A nanobody against a DUF4327 protein from Planktothrix

The surface covered by this nanobody was a largely helical patch on a DUF4327 domain-containing protein from Planktothrix, where aromatic and aliphatic side chains lay among charged ones. Every structure and binding effect described here came from computation, with nothing measured.

Target sequence: MSQKVIHPMDKLQRQVDSLVKSDIIKPSDSLWKIALLYGDEWKYWKQELLEFGFSMQDPLSELLAVEAWDEDED

Starting nanobody: QVQLQESGGGLVQAGGSLRVSCAASGRTFNIVGIAWFRQAPGKEREFLAAMTRGGSTTYGDSVRGRFTISRDYAKNSVDLQLDGLRPEDTAVYYCAALVPLRTGGRVRLDDYWGQGTQVTVSS

This is the structural model for those sequences.
């Protein structure tokens, strides 16, 4: 095993950031558009997003602004 | 271009059921997916459910278990079955389609909206 484990939401953020930088979607677009792009894989992220307080109408700019998905308690 | 038309709204008693349909026409082969929303007077538009081209679905938390999204291939529509209706479900129900738009060397995902269909639930 040579691959480090990355928080799943970091992967989503990077993919969404790439879509925004490519002008495919806008930062003002809502999460429901990402859900449609991801299909079956969306339920993998949906639970974490809901627990973090996101809704399907929230803009992608709020998703991209998250600096940490799990905070160091130490 | 994509045109969407909602239908199936109406007046129904509390506890009843209703099926709303989103019919798409025009360049429909490019649709990535269809989402359903509703908007009651004085409130923000609320996400209800979505279905991708491949058939994957997701639901909003407020309607989980009561509403079911499905595709009708004969009508070329994406339908939302509304069960266990309550007066607070009274709203205009909208569908939206997510479509790639190619302009020059760029691709952008645009959303197209129908005009909505009124659902009124009486006590």
């Amino acid at each position: 095993m040579s691959q480090k484990v990355i928080h799943p939401m970091d992967k989503l953020q990077r993919q969404v950031d790439s879509l925004v930088k490519s002008d495919i979607i806008k930062p003002s677009d809502s999460l429901w558009k990402i859900a449609l792009l991801y299909g079956d894989e969306w339920k993998y992220w949906k639970q974490e997003l809901l627990e973090f307080g996101f809704s399907m109408q929230d803009p992608l700019s709020e998703l991209l602004a998250v600096e940490a998905w799990d905070e160091d308690e130490d | 271009q994509v045109q969407l038309q909602e239908s199936g709204g109406g007046l129904v008693q509390a506890g009843g059921s209703l099926r709303v349909s989103c019919a798409a026409s025009g360049r429909t082969f490019n649709i990535v997916g269809i989402a359903w929303f509703r908007q009651a007077p004085g409130k923000e538009r609320e996400f209800l459910a979505a279905m991708t081209r491949g058939g994957s679905t997701t639901y909003g938390d407020s309607v989980r278990g009561r509403f079911t999204i499905s595709r009708d291939y004969a009508k070329n529509s994406v339908d939302l079955q509304l069960d266990g209706l309550r007066p607070e479900d009274t709203a205009v129900y909208y569908c939206a389609a997510l479509v790639p738009l190619r302009t020059g060397g760029r691709v952008r995902l645009d959303d197209y909206w129908g005009q909505g269909t009124q659902v009124t639930v009486s006590s």

Numbering ran sequentially along each chain, with no antibody scheme. The target's helices presented Trp32, Lys33, Leu36, Leu37 and Trp42, flanked by loop residues such as Ile24 and Met56. Each mutant was compared with the reference, the best design up to that point.

Mutant 1. T58D replaced a CDR2 threonine that rested against the target's Trp42. Predicted affinity fell sharply, and no reliable pose emerged. A short, charged side chain may have been a poor neighbor for the indole ring.

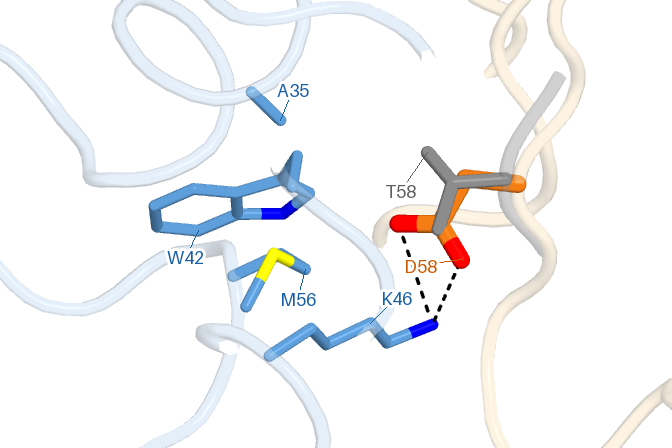
T58D near target Trp42 and Lys46, with the old side chain gray, the new one orange and target residues blue. Here and below, any dashes link polar atoms that lie close in one sampled model; the text goes by what most predictions agree on, which may be fewer bonds.

Mutant 2. L98G removed a CDR3 side chain that lay against the target's Lys33 and Leu36. This mutant was predicted to bind far worse and could not be placed with confidence. Glycine presumably gave up hydrophobic contact and loosened the loop.

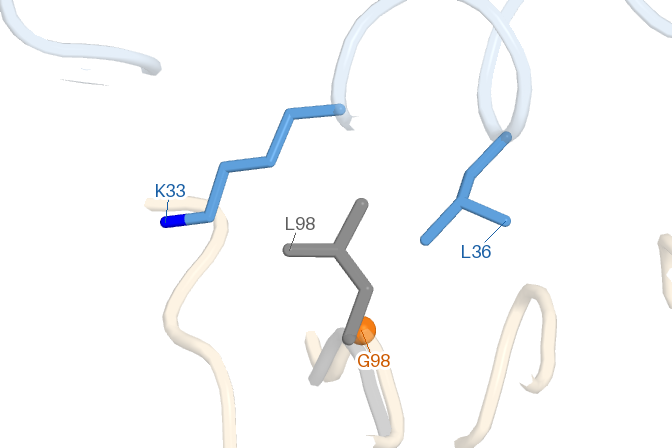
L98G with target Lys33 and Leu36.

Mutant 3. D111Q changed the CDR3 aspartate that touched the target's Trp32 and formed a salt bridge with its Lys33. The predicted effect was strongly negative, with no trustworthy pose. Lost charge, added length or both could have been responsible.

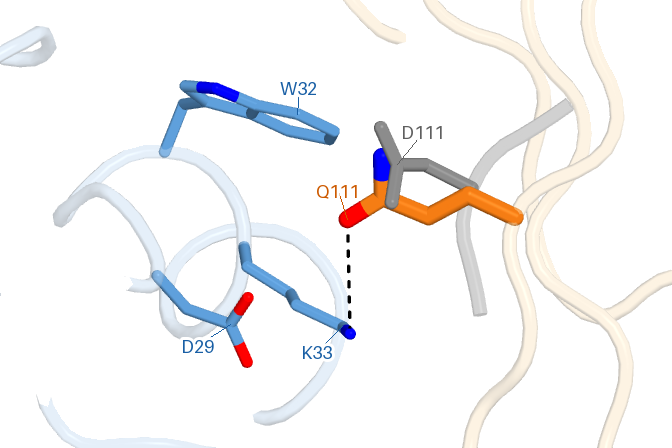
D111Q with target Asp29, Trp32 and Lys33.

Mutant 4. L98F put an aromatic ring in place of the leucine contacting target Lys33 and Leu36. It was a much poorer predicted binder, and its placement was uncertain. Taken with glycine, this suggested that the site needed leucine's size and shape, beyond hydrophobicity alone.

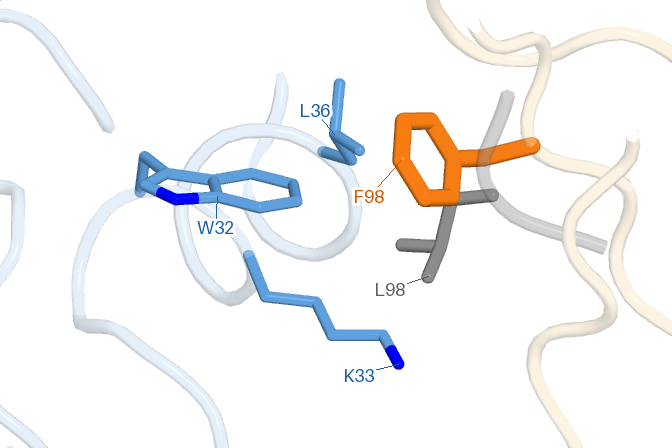
L98F with target Trp32, Lys33 and Leu36.

Mutant 5. N30D altered a CDR1 residue without lasting target contact, while T58Q replaced the threonine against target Trp42. The pair was predicted to bind better and became the reference. Gln58 kept the Trp42 contact, reached target Met56 and hydrogen-bonded to target Lys46, which lost its bond to the backbone of nanobody Tyr59. Asp30 made no consistent contact. A long, neutral side chain plausibly suited position 58 better than threonine or aspartate, but neither mutation was tested alone.

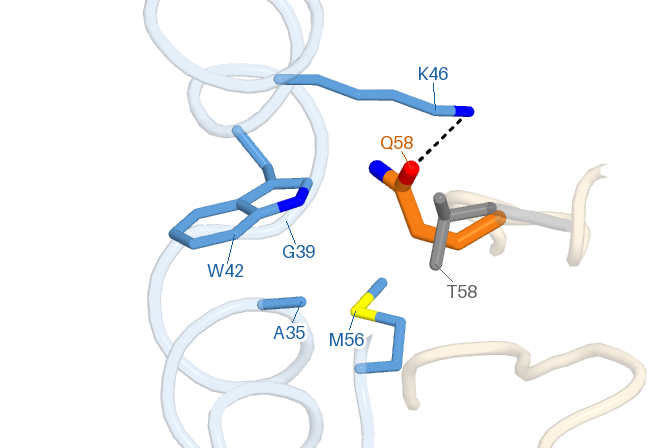
T58Q with target Trp42, Lys46 and Met56.

Mutant 6. F29S and V32N made CDR1 more polar. Phe29 had no regular target contact, and Val32 only grazed target Leu36 and Leu37. The mutant was predicted to bind much more weakly. Neither new residue engaged the target steadily, and a backbone hydrogen bond from nanobody Arg45 to target Gln57 disappeared. Losing two hydrophobic side chains may have unsettled the loop, though their roles could not be separated.

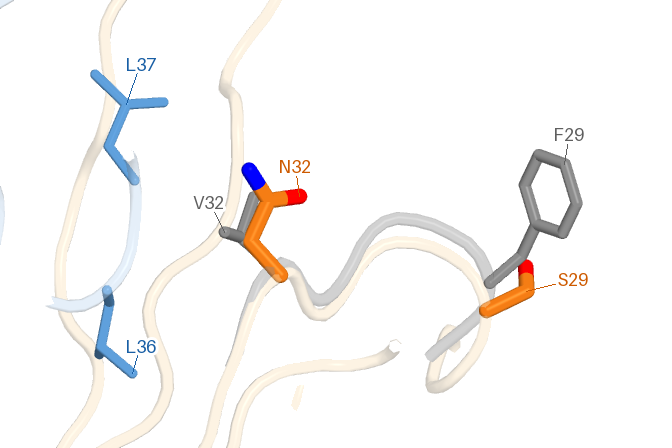
F29S and V32N with target Leu36 and Leu37.

Mutant 7. A50Q lengthened a small CDR2 residue that sat against target Leu36. Predicted affinity rose, and the mutation was carried forward. Gln50 still contacted Leu36, and nanobody Val32 now settled against that leucine too. The longer side chain probably filled spare room at the interface.

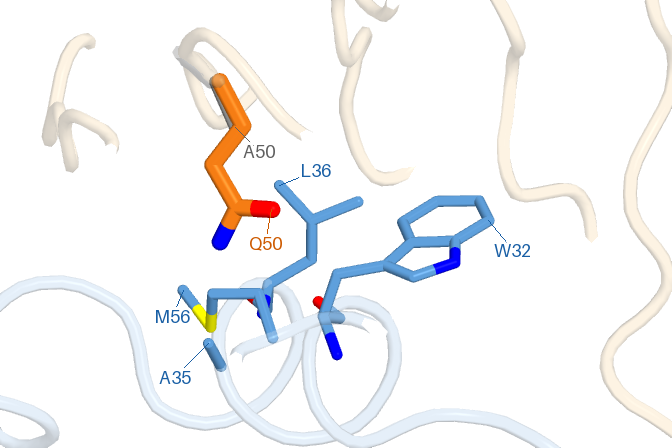
A50Q with target Trp32, Ala35, Leu36 and Met56.

Mutant 8. T52S took a methyl group from another CDR2 residue in contact with target Leu36. This was a better predicted binder and became the new reference. Ser52 only brushed target Leu36 and Gly39, but nanobody Gln50 gained a hydrogen bond to the backbone of target Trp32. Nanobody Ser56 lost a hydrogen bond to target Asp40, while nanobody Arg108 no longer lay near the like-charged target Lys26. The benefit seemed indirect, perhaps from a small shift in how the nanobody sat.

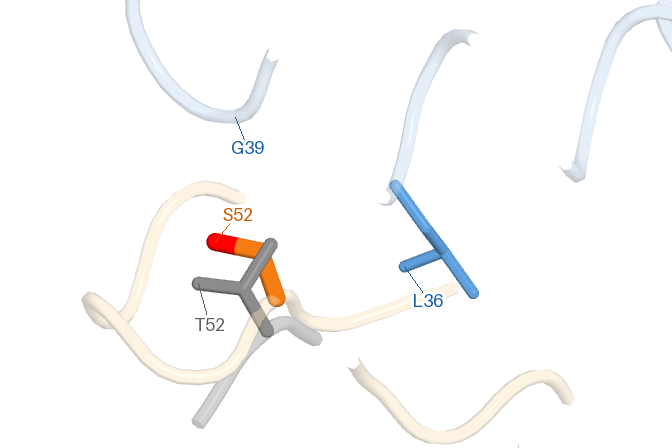
T52S with target Leu36 and Gly39.

Mutant 9. G33D added a charged side chain to a CDR1 glycine in marginal contact with target Leu36. The mutant was predicted to bind far worse, and no dependable pose was found. There may have been little room for a side chain so near the target helix.

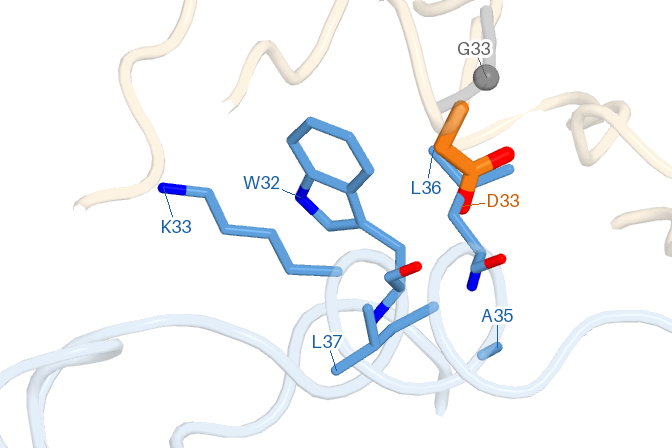
G33D laid onto the reference pose, with target Trp32, Lys33, Leu36 and Leu37.

Mutant 10. V32I enlarged the CDR1 valine resting on target Leu36. Predicted affinity was essentially unchanged, so valine stayed. Ile32 reached target Leu37 as well, but either branched hydrophobic residue apparently sufficed.

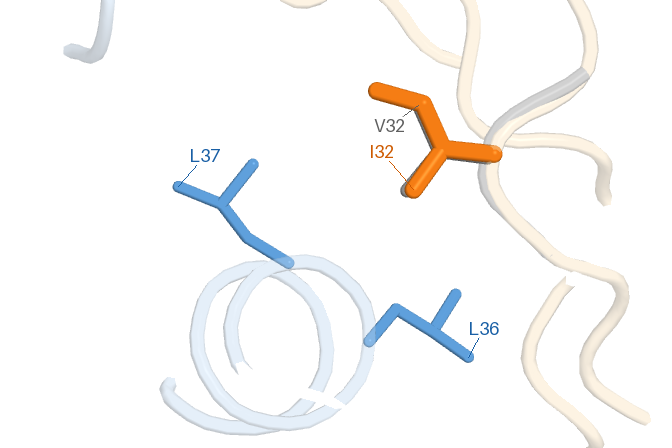
V32I with target Leu36 and Leu37.

Mutant 11. Y59W exchanged a CDR2 aromatic residue that no longer held any steady target contact. The predicted effect was neutral, and the reference stood. Trp59 also stayed clear of the target, which probably explained the indifference.

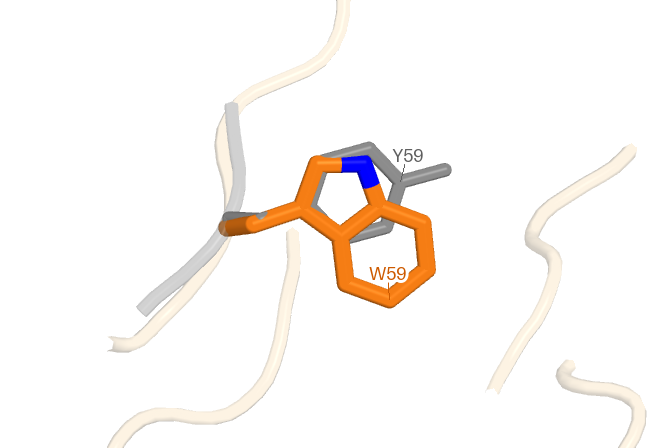
Y59W, with no target residue close enough to draw.

Mutant 12. M51I replaced a CDR2 methionine that hardly reached target Leu36. It was predicted to bind about as well and was not kept. Ile51 made the same faint contact, suggesting little direct role for this side chain.

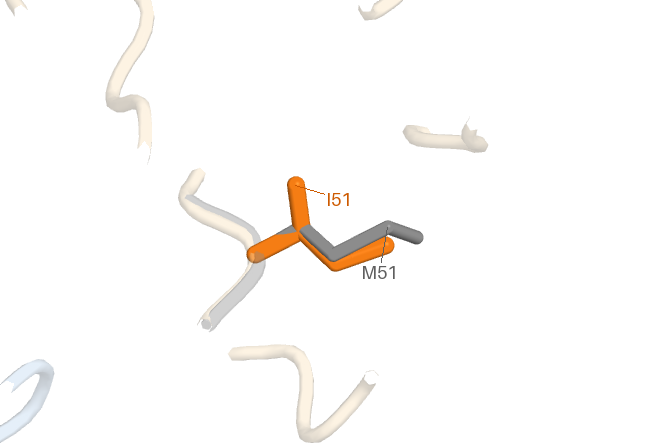
M51I, with no target residue within drawing range.

Mutant 13. D111T replaced the CDR3 aspartate that touched target Trp32 and paired with target Lys33. Predicted affinity held level, and aspartate was retained. Thr111 stayed against Trp32 and hydrogen-bonded to Lys33, while nanobody Arg108 again approached target Lys26. The salt bridge thus appeared replaceable by a short polar group. Glutamine may have been too long, although it was tried in an earlier reference.

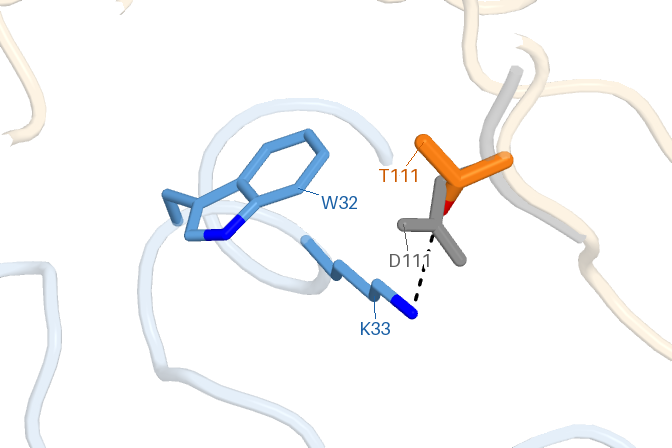
D111T with target Trp32 and Lys33.

Mutant 14. G33W placed a large aromatic residue at the CDR1 glycine that skimmed target Leu36. Predicted affinity fell steeply, and the complex could not be modelled with confidence. Since aspartate had fared similarly, lack of space or a need for glycine's backbone flexibility seemed likelier than charge alone.

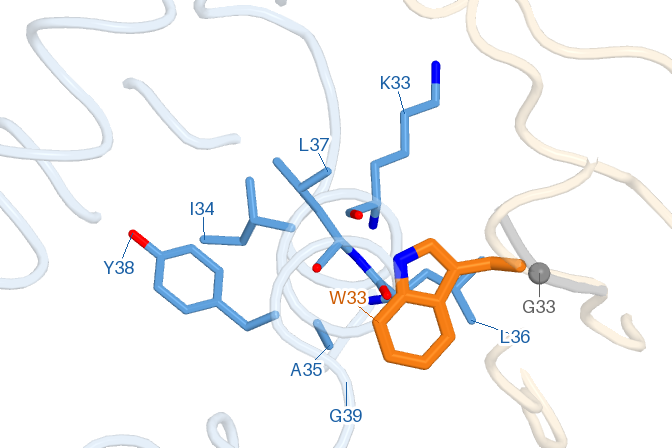
G33W laid onto the reference pose, with target residues Lys33 through Gly39.

Mutant 15. P100V and R106Y changed two CDR3 residues without stable target contacts in the reference, though Arg106 had formed a salt bridge with target Asp23 in the starting design. The pair was a comparable predicted binder and was not adopted. Neither new residue engaged the target, so both positions seemed peripheral.

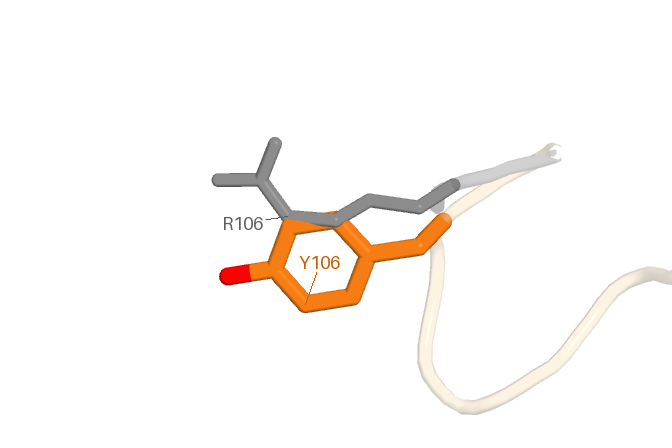
R106Y, with no target residue near enough to show.

Mutant 16. I34L swapped a CDR1 isoleucine, only lightly touching target Leu36, for its isomer. The predicted effect was negligible, leaving the reference in place. Leu34 touched just as lightly, so the target probably sensed little difference.

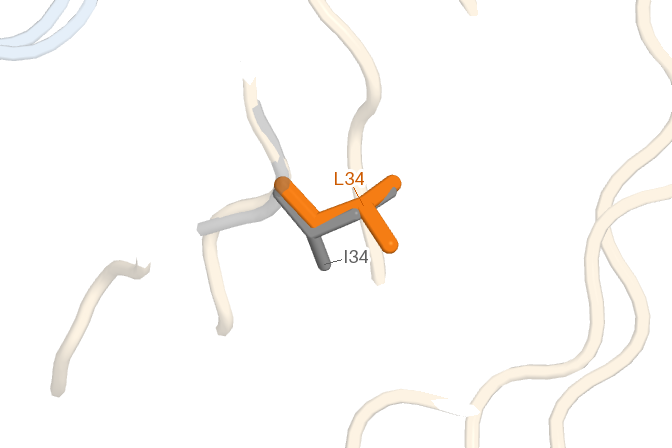
I34L, with no target residue close enough to appear.

The best design overall was mutant 8, carrying N30D, A50Q, T52S and T58Q. It was predicted to bind far better than the starting nanobody, with a confidently modelled interface.

Final nanobody: QVQLQESGGGLVQAGGSLRVSCAASGRTFDIVGIAWFRQAPGKEREFLAQMSRGGSTQYGDSVRGRFTISRDYAKNSVDLQLDGLRPEDTAVYYCAALVPLRTGGRVRLDDYWGQGTQVTVSS

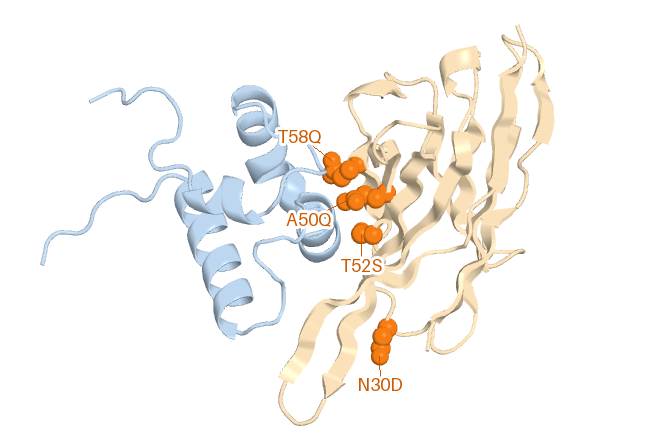
The final complex, with the target pale blue, the nanobody pale orange and side chains differing from the start as orange spheres.

For this target, the predictions favored a close fit around its Trp32, Lys33 and Leu36. On the nanobody, that meant leucine at 98, glycine at 33, valine or isoleucine at 32, and a short polar residue at 111 to meet the target's lysine. In CDR2 they favored glutamine at 50 to reach the target's Trp32 backbone, a small serine at 52, and glutamine at 58, tested only alongside Asp30, to span target Trp42, Lys46 and Met56. Nanobody Ala35, Phe37 and Phe47 also lined target Trp32, and Leu109 contacted target Ile24, Ile25 and Leu37, but none of these nanobody positions was varied.

The predictions argued against aspartate at nanobody position 58, glycine or phenylalanine at 98, glutamine at 111, aspartate or tryptophan at 33, and making 29 and 32 polar together. The substitutions tried at 34, 51, 59, 100 and 106, where the nanobody had little or no target contact, offered no predicted gain.